A binder at this site has to meet strands whose backbone groups need hydrogen-bond partners, while also accommodating the greasy, aromatic and charged side chains around them. The target is an antibiotic acetyltransferase from Nibribacter ruber, and the binder is a 68-residue miniprotein. Every structure and change in binding described here is computed, and none has been checked by measurement.

Target sequence: MAGEDPDIFSKGDIVIGNDVWIGAHSIVLSGVTIGNGAIIGANSVVTKDLPPYSIAVGTPAKVIKYRFEPEIIEKLQQIQWWNWDKDKFNKNRQLFQGKLTTDKLDTLV

Starting binder: DADEVEVEFFYDDGSYLRVLVALGESETVEVPGATVRIRADEDGNLRIRLDEPLSLRFPELKRARRRR

Each step changes the running best, initially the starting binder, and is compared with it.

## Step 1: Binder position 59

Is proline 59 to glycine likely to make the binder stickier?

Prediction: No, likely far less sticky. This loop proline only grazes the target's Ile22, Gly23 and Ala24, yet the glycine variant has no reliable bound pose. Proline's ring restricts the backbone and may hold the neighboring strands in position. Proline stays.

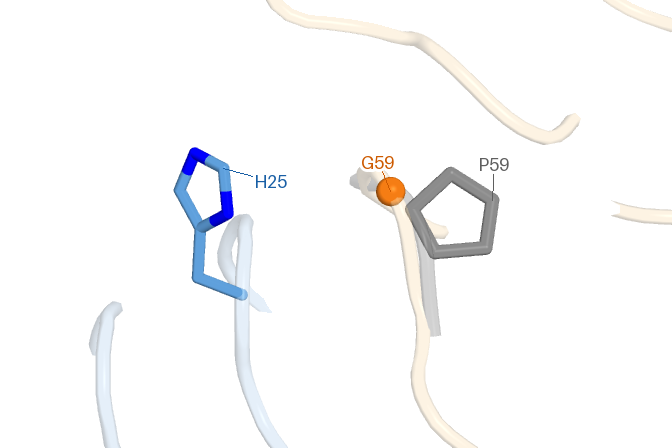
Proline 59 to glycine near target His25, with the old side chain gray, the new one orange and target residues blue. Each close-up shows one of several predicted models, with close polar atoms joined by dashes; some don't hold up in repeat predictions, and the text doesn't count them.

## Step 2: Binder position 54

Suppose we change leucine 54 to valine. What happens to binding?

Prediction: Binding drops sharply. From its loop, leucine rests against target Phe9 and Ser10 and makes backbone hydrogen bonds to Ser30. With valine, the binder cannot be placed confidently. A shorter side chain that branches next to the backbone may fit poorly here, and leucine remains.

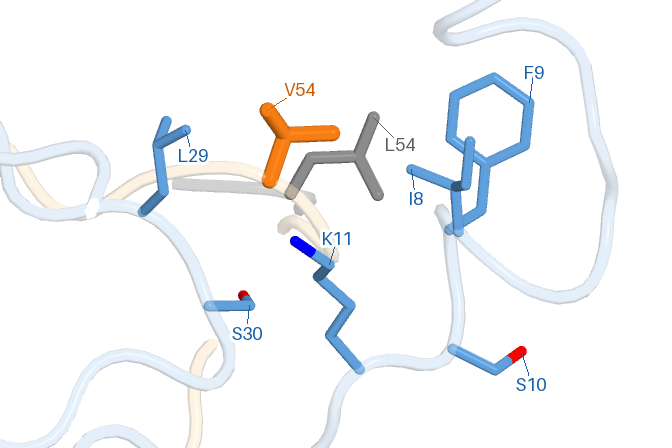
Leucine 54 to valine beside target Phe9, Ser10 and Ser30.

## Step 3: Binder position 62

What does lysine 62 to arginine do to affinity?

Prediction: It raises it. Lysine, on the binder's last strand, only brushes target Val20 and Trp21, whereas arginine packs against Trp21. Its flat, charged guanidinium group plausibly suits the aromatic ring. This variant becomes the running best.

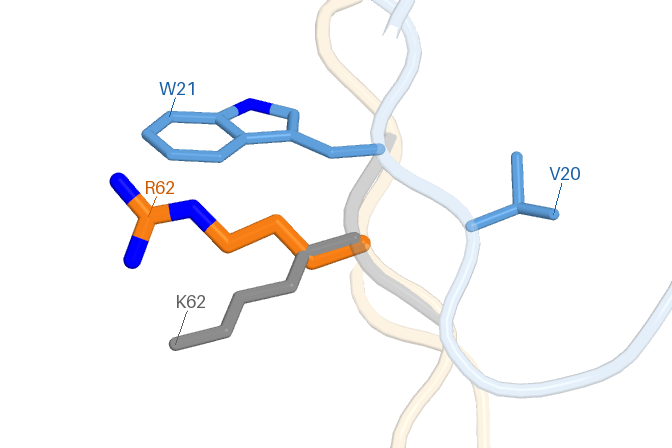
Lysine 62 to arginine beside target Val20 and Trp21.

## Step 4: Binder positions 47 and 56

Is arginine 47 to methionine, with leucine 56 to valine, an improvement or a regression?

Prediction: A large regression. Both positions lie in strands. Arg47 forms a salt bridge with target Asp13 and touches Val15, while Leu56 contacts target Ile14 and pairs its backbone with Val28. The variant has no dependable pose. Lost charge or lost bulk could be responsible, and neither substitution is kept.

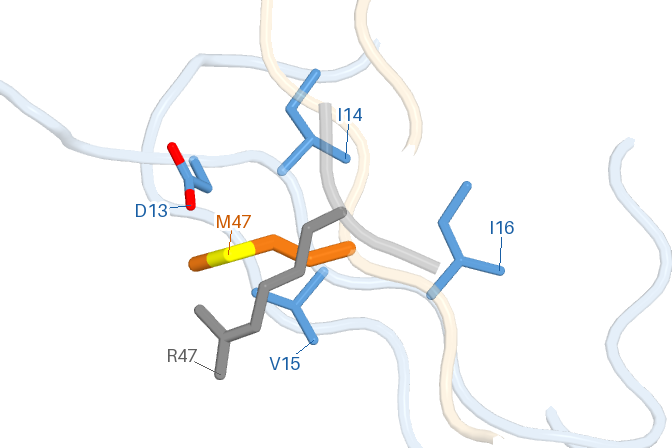
Arginine 47 to methionine near target Asp13 and Val15, with the variant laid onto the earlier pose.

## Step 5: Binder positions 57 and 60

Are arginine 57 to tyrosine and glutamate 60 to leucine likely to make the binder stickier?

Prediction: No, likely less sticky. Arg57 lies against target His25 and Ile27; tyrosine keeps His25 and hydrogen-bonds to it, but leaves Ile27. Glu60 touches target Ala24 and hydrogen-bonds to Trp21; leucine cannot make that bond and sits against Gly23 and Ala24.

Elsewhere, binder Arg47 loses its salt bridge, and Leu50 and Phe58 lose target Ile14. The blame cannot be divided between these two strand substitutions, and both are dropped.

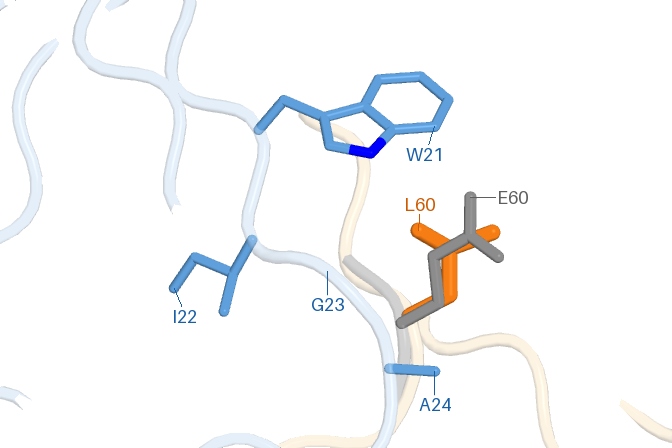
Glutamate 60 to leucine near target Trp21, Gly23 and Ala24.

## Step 6: Binder position 61

If leucine 61 to methionine is introduced, what happens to binding?

Prediction: Binding increases. Both residues pair their backbone with target Ile22 and pack against it, but methionine also reaches Ile16. Its longer, flexible chain probably fills this hydrophobic patch better. Met61 joins Arg62 in the running best.

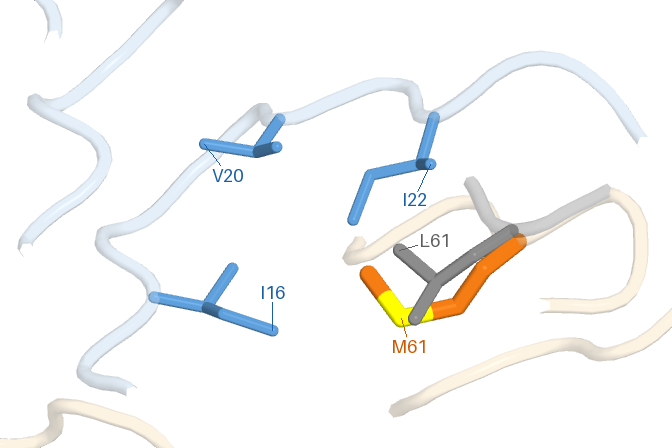
Leucine 61 to methionine among target Ile16, Val20 and Ile22.

## Step 7: Binder position 55

What does serine 55 to tyrosine do to affinity?

Prediction: It leaves it about the same. This strand serine touches target Leu29, and tyrosine covers Ile27 as well. The contacts do not explain why the extra coverage brings no clear gain. Serine stays.

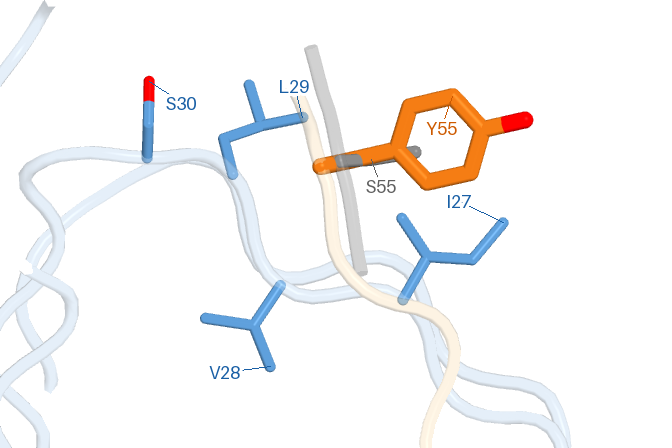
Serine 55 to tyrosine near target Ile27 and Leu29.

## Step 8: Binder position 59

Is proline 59 to leucine an improvement or a regression?

Prediction: A large regression. Proline's light touch on target Ile22, Gly23 and Ala24 gives way to a complex that cannot be modelled with confidence. Since both tiny glycine and bulky leucine fare badly, proline probably matters for loop shape. It is retained.

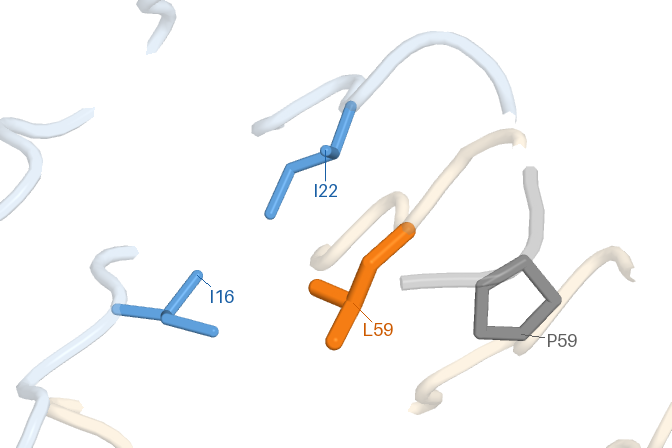
Proline 59 to leucine near target Ile16 and Ile22, with the variant laid onto the earlier pose.

## Step 9: Binder position 54

Is leucine 54 to isoleucine likely to make the binder stickier?

Prediction: No, likely less sticky. Isoleucine preserves the contact with target Phe9 and the hydrogen bonds to Ser30, but no longer packs against Ser10. Like valine, it branches next to the backbone, which suggests that shape matters here as well as size. Leucine stays.

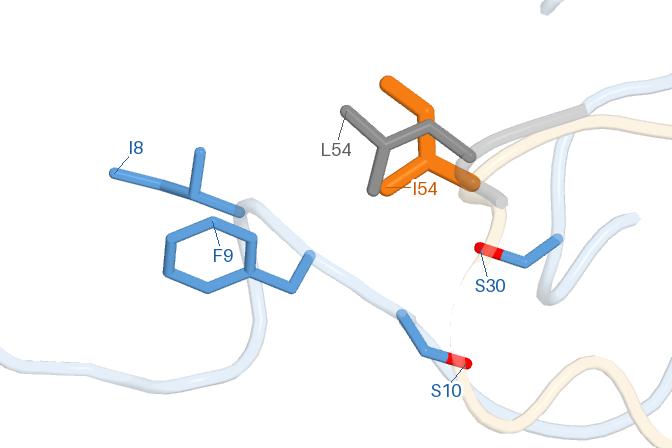
Leucine 54 to isoleucine beside target Phe9, Ser10 and Ser30.

## Step 10: Binder positions 46 and 65

What happens to binding with leucine 46 to glycine and arginine 65 to alanine?

Prediction: Binding falls steeply. Leu46 meets target Ile16 through both backbone and side chain, and Arg65 lies against target Trp81, Trp82 and Phe89. With both side chains cut back, no convincing pose emerges. Either loss could matter, and glycine may also loosen its strand. The pair is discarded.

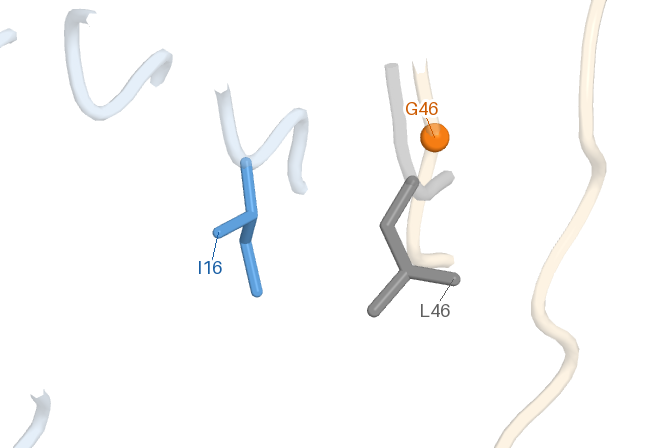
Leucine 46 to glycine near target Ile16, with the variant laid onto the earlier pose.

## Step 11: Binder positions 44 and 50

What do glycine 44 to tyrosine and leucine 50 to glutamine do to affinity?

Prediction: They lower it greatly. Gly44 skims target Asn18, while tyrosine reaches Asn83. Leu50, in a loop, packs against target Ile14 and Ser30 and makes a backbone hydrogen bond to Ser10; glutamine holds no lasting contact.

Binder Leu46 and Leu54 also lose packing, though Arg47, Ile48 and Pro53 gain contacts. A polar amide may suit Ile14 poorly, but the tyrosine could share the blame. Neither is carried forward.

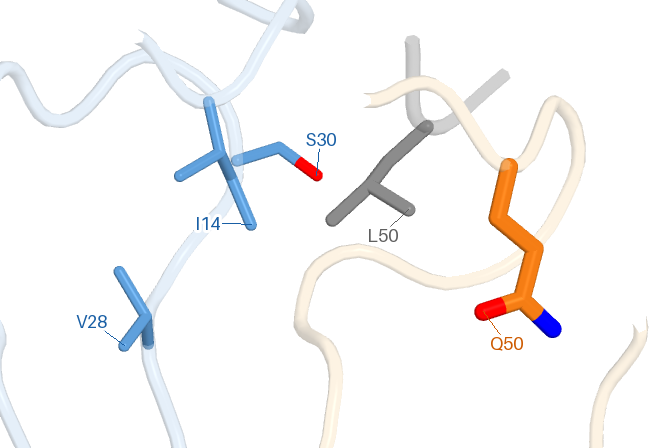
Leucine 50 to glutamine near target Ile14, Val28 and Ser30.

## Step 12: Binder positions 39 and 62

Is arginine 39 to glycine, with arginine 62 to leucine, an improvement or a regression?

Prediction: A large regression. Arg39, in a strand, grazes target Asp13, and glycine makes no steady contact. Position 62 leaves target Trp21 to pack and pair with Ile22, while binder Met61 and Arg63 pick up Trp21.

Binder Asp12 loses its bond to target His25, and Leu50 loses Ser10 and Ile14. The strand pairing appears to slip, though either substitution could cause this. Both arginines stay.

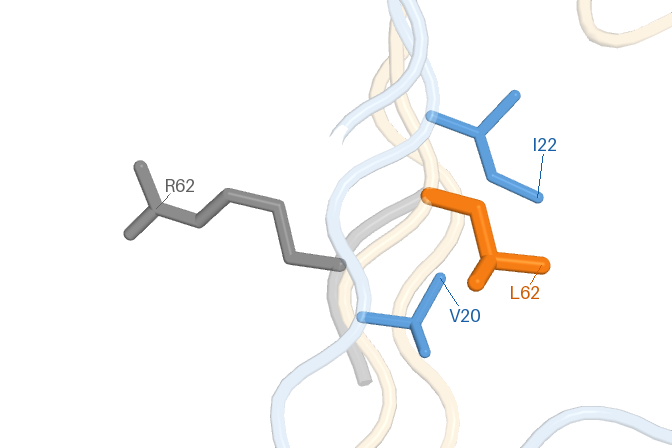
Arginine 62 to leucine near target Val20 and Ile22, with the old binder laid onto the new pose.

## Step 13: Binder positions 51 and 57

Are aspartate 51 to serine and arginine 57 to alanine likely to make the binder stickier?

Prediction: No, likely less sticky. Loop position 51 trades a faint contact with target Ser10 for one with Asp5. Alanine only skims target Ser26 and Ile27, where arginine packs against His25 and Ile27. That lost coverage may explain the decline, despite binder Leu56 gaining contact with target Ile14, but its effect is not isolated. The running best is unchanged.

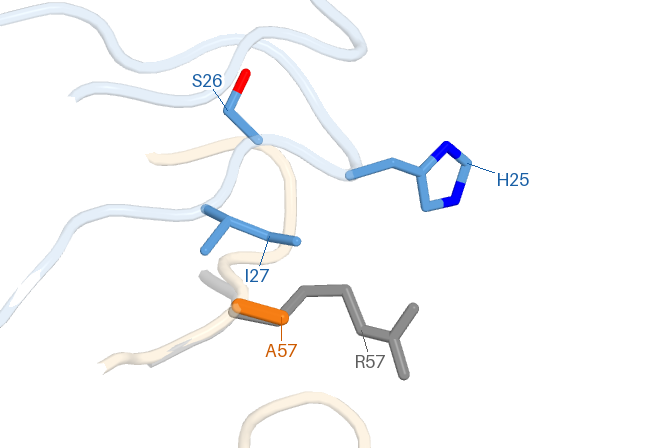
Arginine 57 to alanine near target His25, Ser26 and Ile27.

## Step 14: Binder position 55

Suppose we change serine 55 to arginine. What happens to binding?

Prediction: Binding decreases greatly. The pose shifts, and position 55 leaves target Leu29 for Val15 and a salt bridge with Asp13. Binder Leu46, Leu50 and Leu54 lose contacts with target Ile16, Ser10 and Phe9, respectively. Tyrosine is tolerated here, so charge is a likelier cause than bulk. Serine remains.

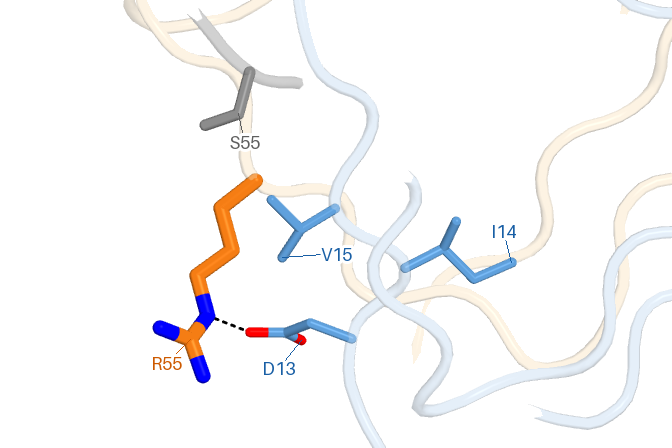
Serine 55 to arginine near target Asp13 and Val15, with the old binder laid onto the new pose.

## Step 15: Binder position 49

What does arginine 49 to proline do to affinity?

Prediction: It leaves it roughly unchanged. This loop arginine forms a salt bridge with target Asp13, which proline merely brushes, and binder Leu54 also loses target Phe9. The bridge may be worth little, or proline's rigidity may compensate. With no clear gain, arginine stays.

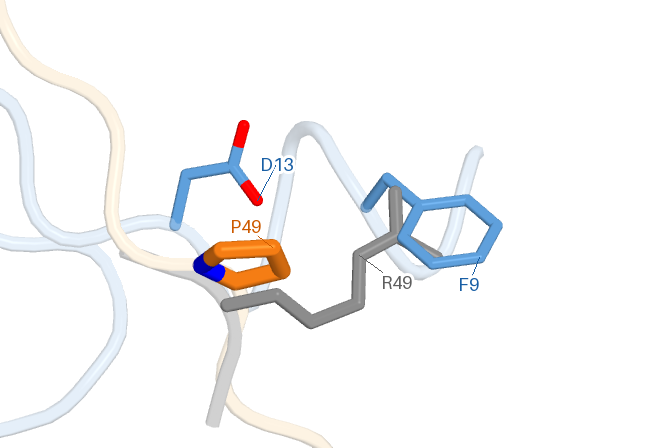
Arginine 49 to proline near target Phe9 and Asp13.

## Step 16: Binder positions 57 and 63

Is arginine 57 to threonine, with arginine 63 to threonine, an improvement or a regression?

Prediction: An improvement. Thr57 keeps the packing against target His25 and Ile27. Thr63 gives up arginine's packing against target Gly17, Asn18 and Val20 and its bonds to Ile16 and Asn18. It retains backbone pairing with Asp19 and Val20, and its hydroxyl bonds to the backbone of Gly17, Asp19 and Val20.

Binder Arg65 now touches target Asn18 and Arg67 bonds to the Trp84 backbone, although Leu46 loses its packing against Ile16. Threonine favors strands, which may help at either position. Both substitutions are kept and share the credit.

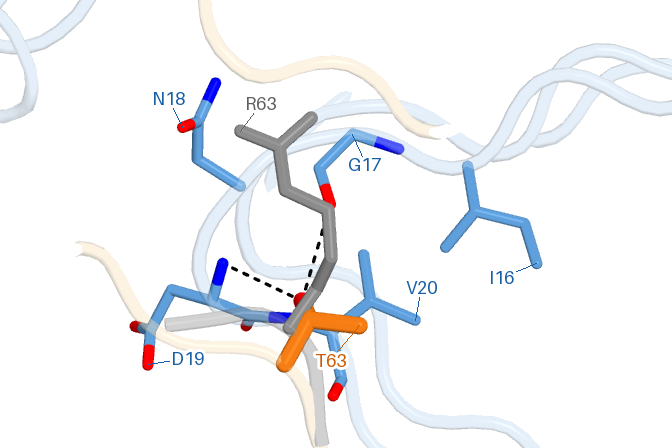
Arginine 63 to threonine beside target residues Ile16 through Val20.

## What this target wants

The best design carries Thr57, Met61, Arg62 and Thr63. It is predicted to bind far better than the start, with a confidently modelled interface.

Final binder: DADEVEVEFFYDDGSYLRVLVALGESETVEVPGATVRIRADEDGNLRIRLDEPLSLTFPEMRTARRRR

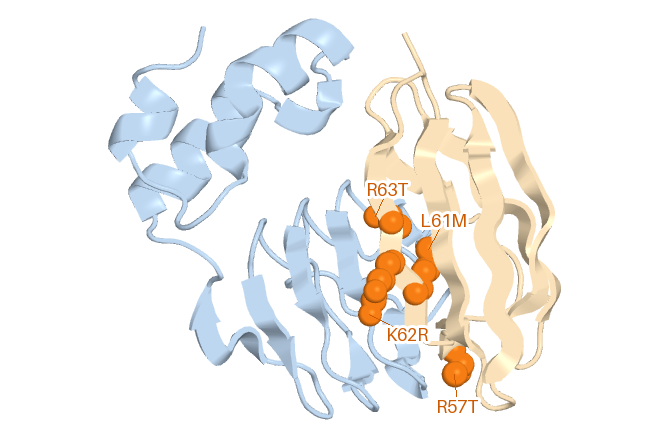
The final complex, with the target pale blue, the binder pale orange and the changed side chains as orange spheres.

The predictions favor a binder that pairs its backbone with the target through positions 46, 48, 54, 56, 58, 61 and 63. Hydrophobic binder residues Leu50, Leu56, Phe58 and Met61 cover the patch formed by target Ile14, Ile16, Ile22 and Val28, with methionine preferred to leucine at 61. Beside target Trp21, arginine is preferred to lysine at 62, and binder Glu60 supplies a hydrogen bond. Threonines at 57 and 63 are favored as a pair, while binder Arg65 and Arg67 meet the target's aromatic region around Trp82 and Phe89.

The predictions argue against replacing binder Pro59, putting valine or isoleucine at 54, or placing arginine at 55. Less certainly, because these changes come in pairs, they discourage shrinking Leu46, Leu56 or Arg65, making position 50 polar, or removing the charge at 47, 60 or 62. An added contact or salt bridge does not guarantee a predicted gain, especially when it disturbs the pose.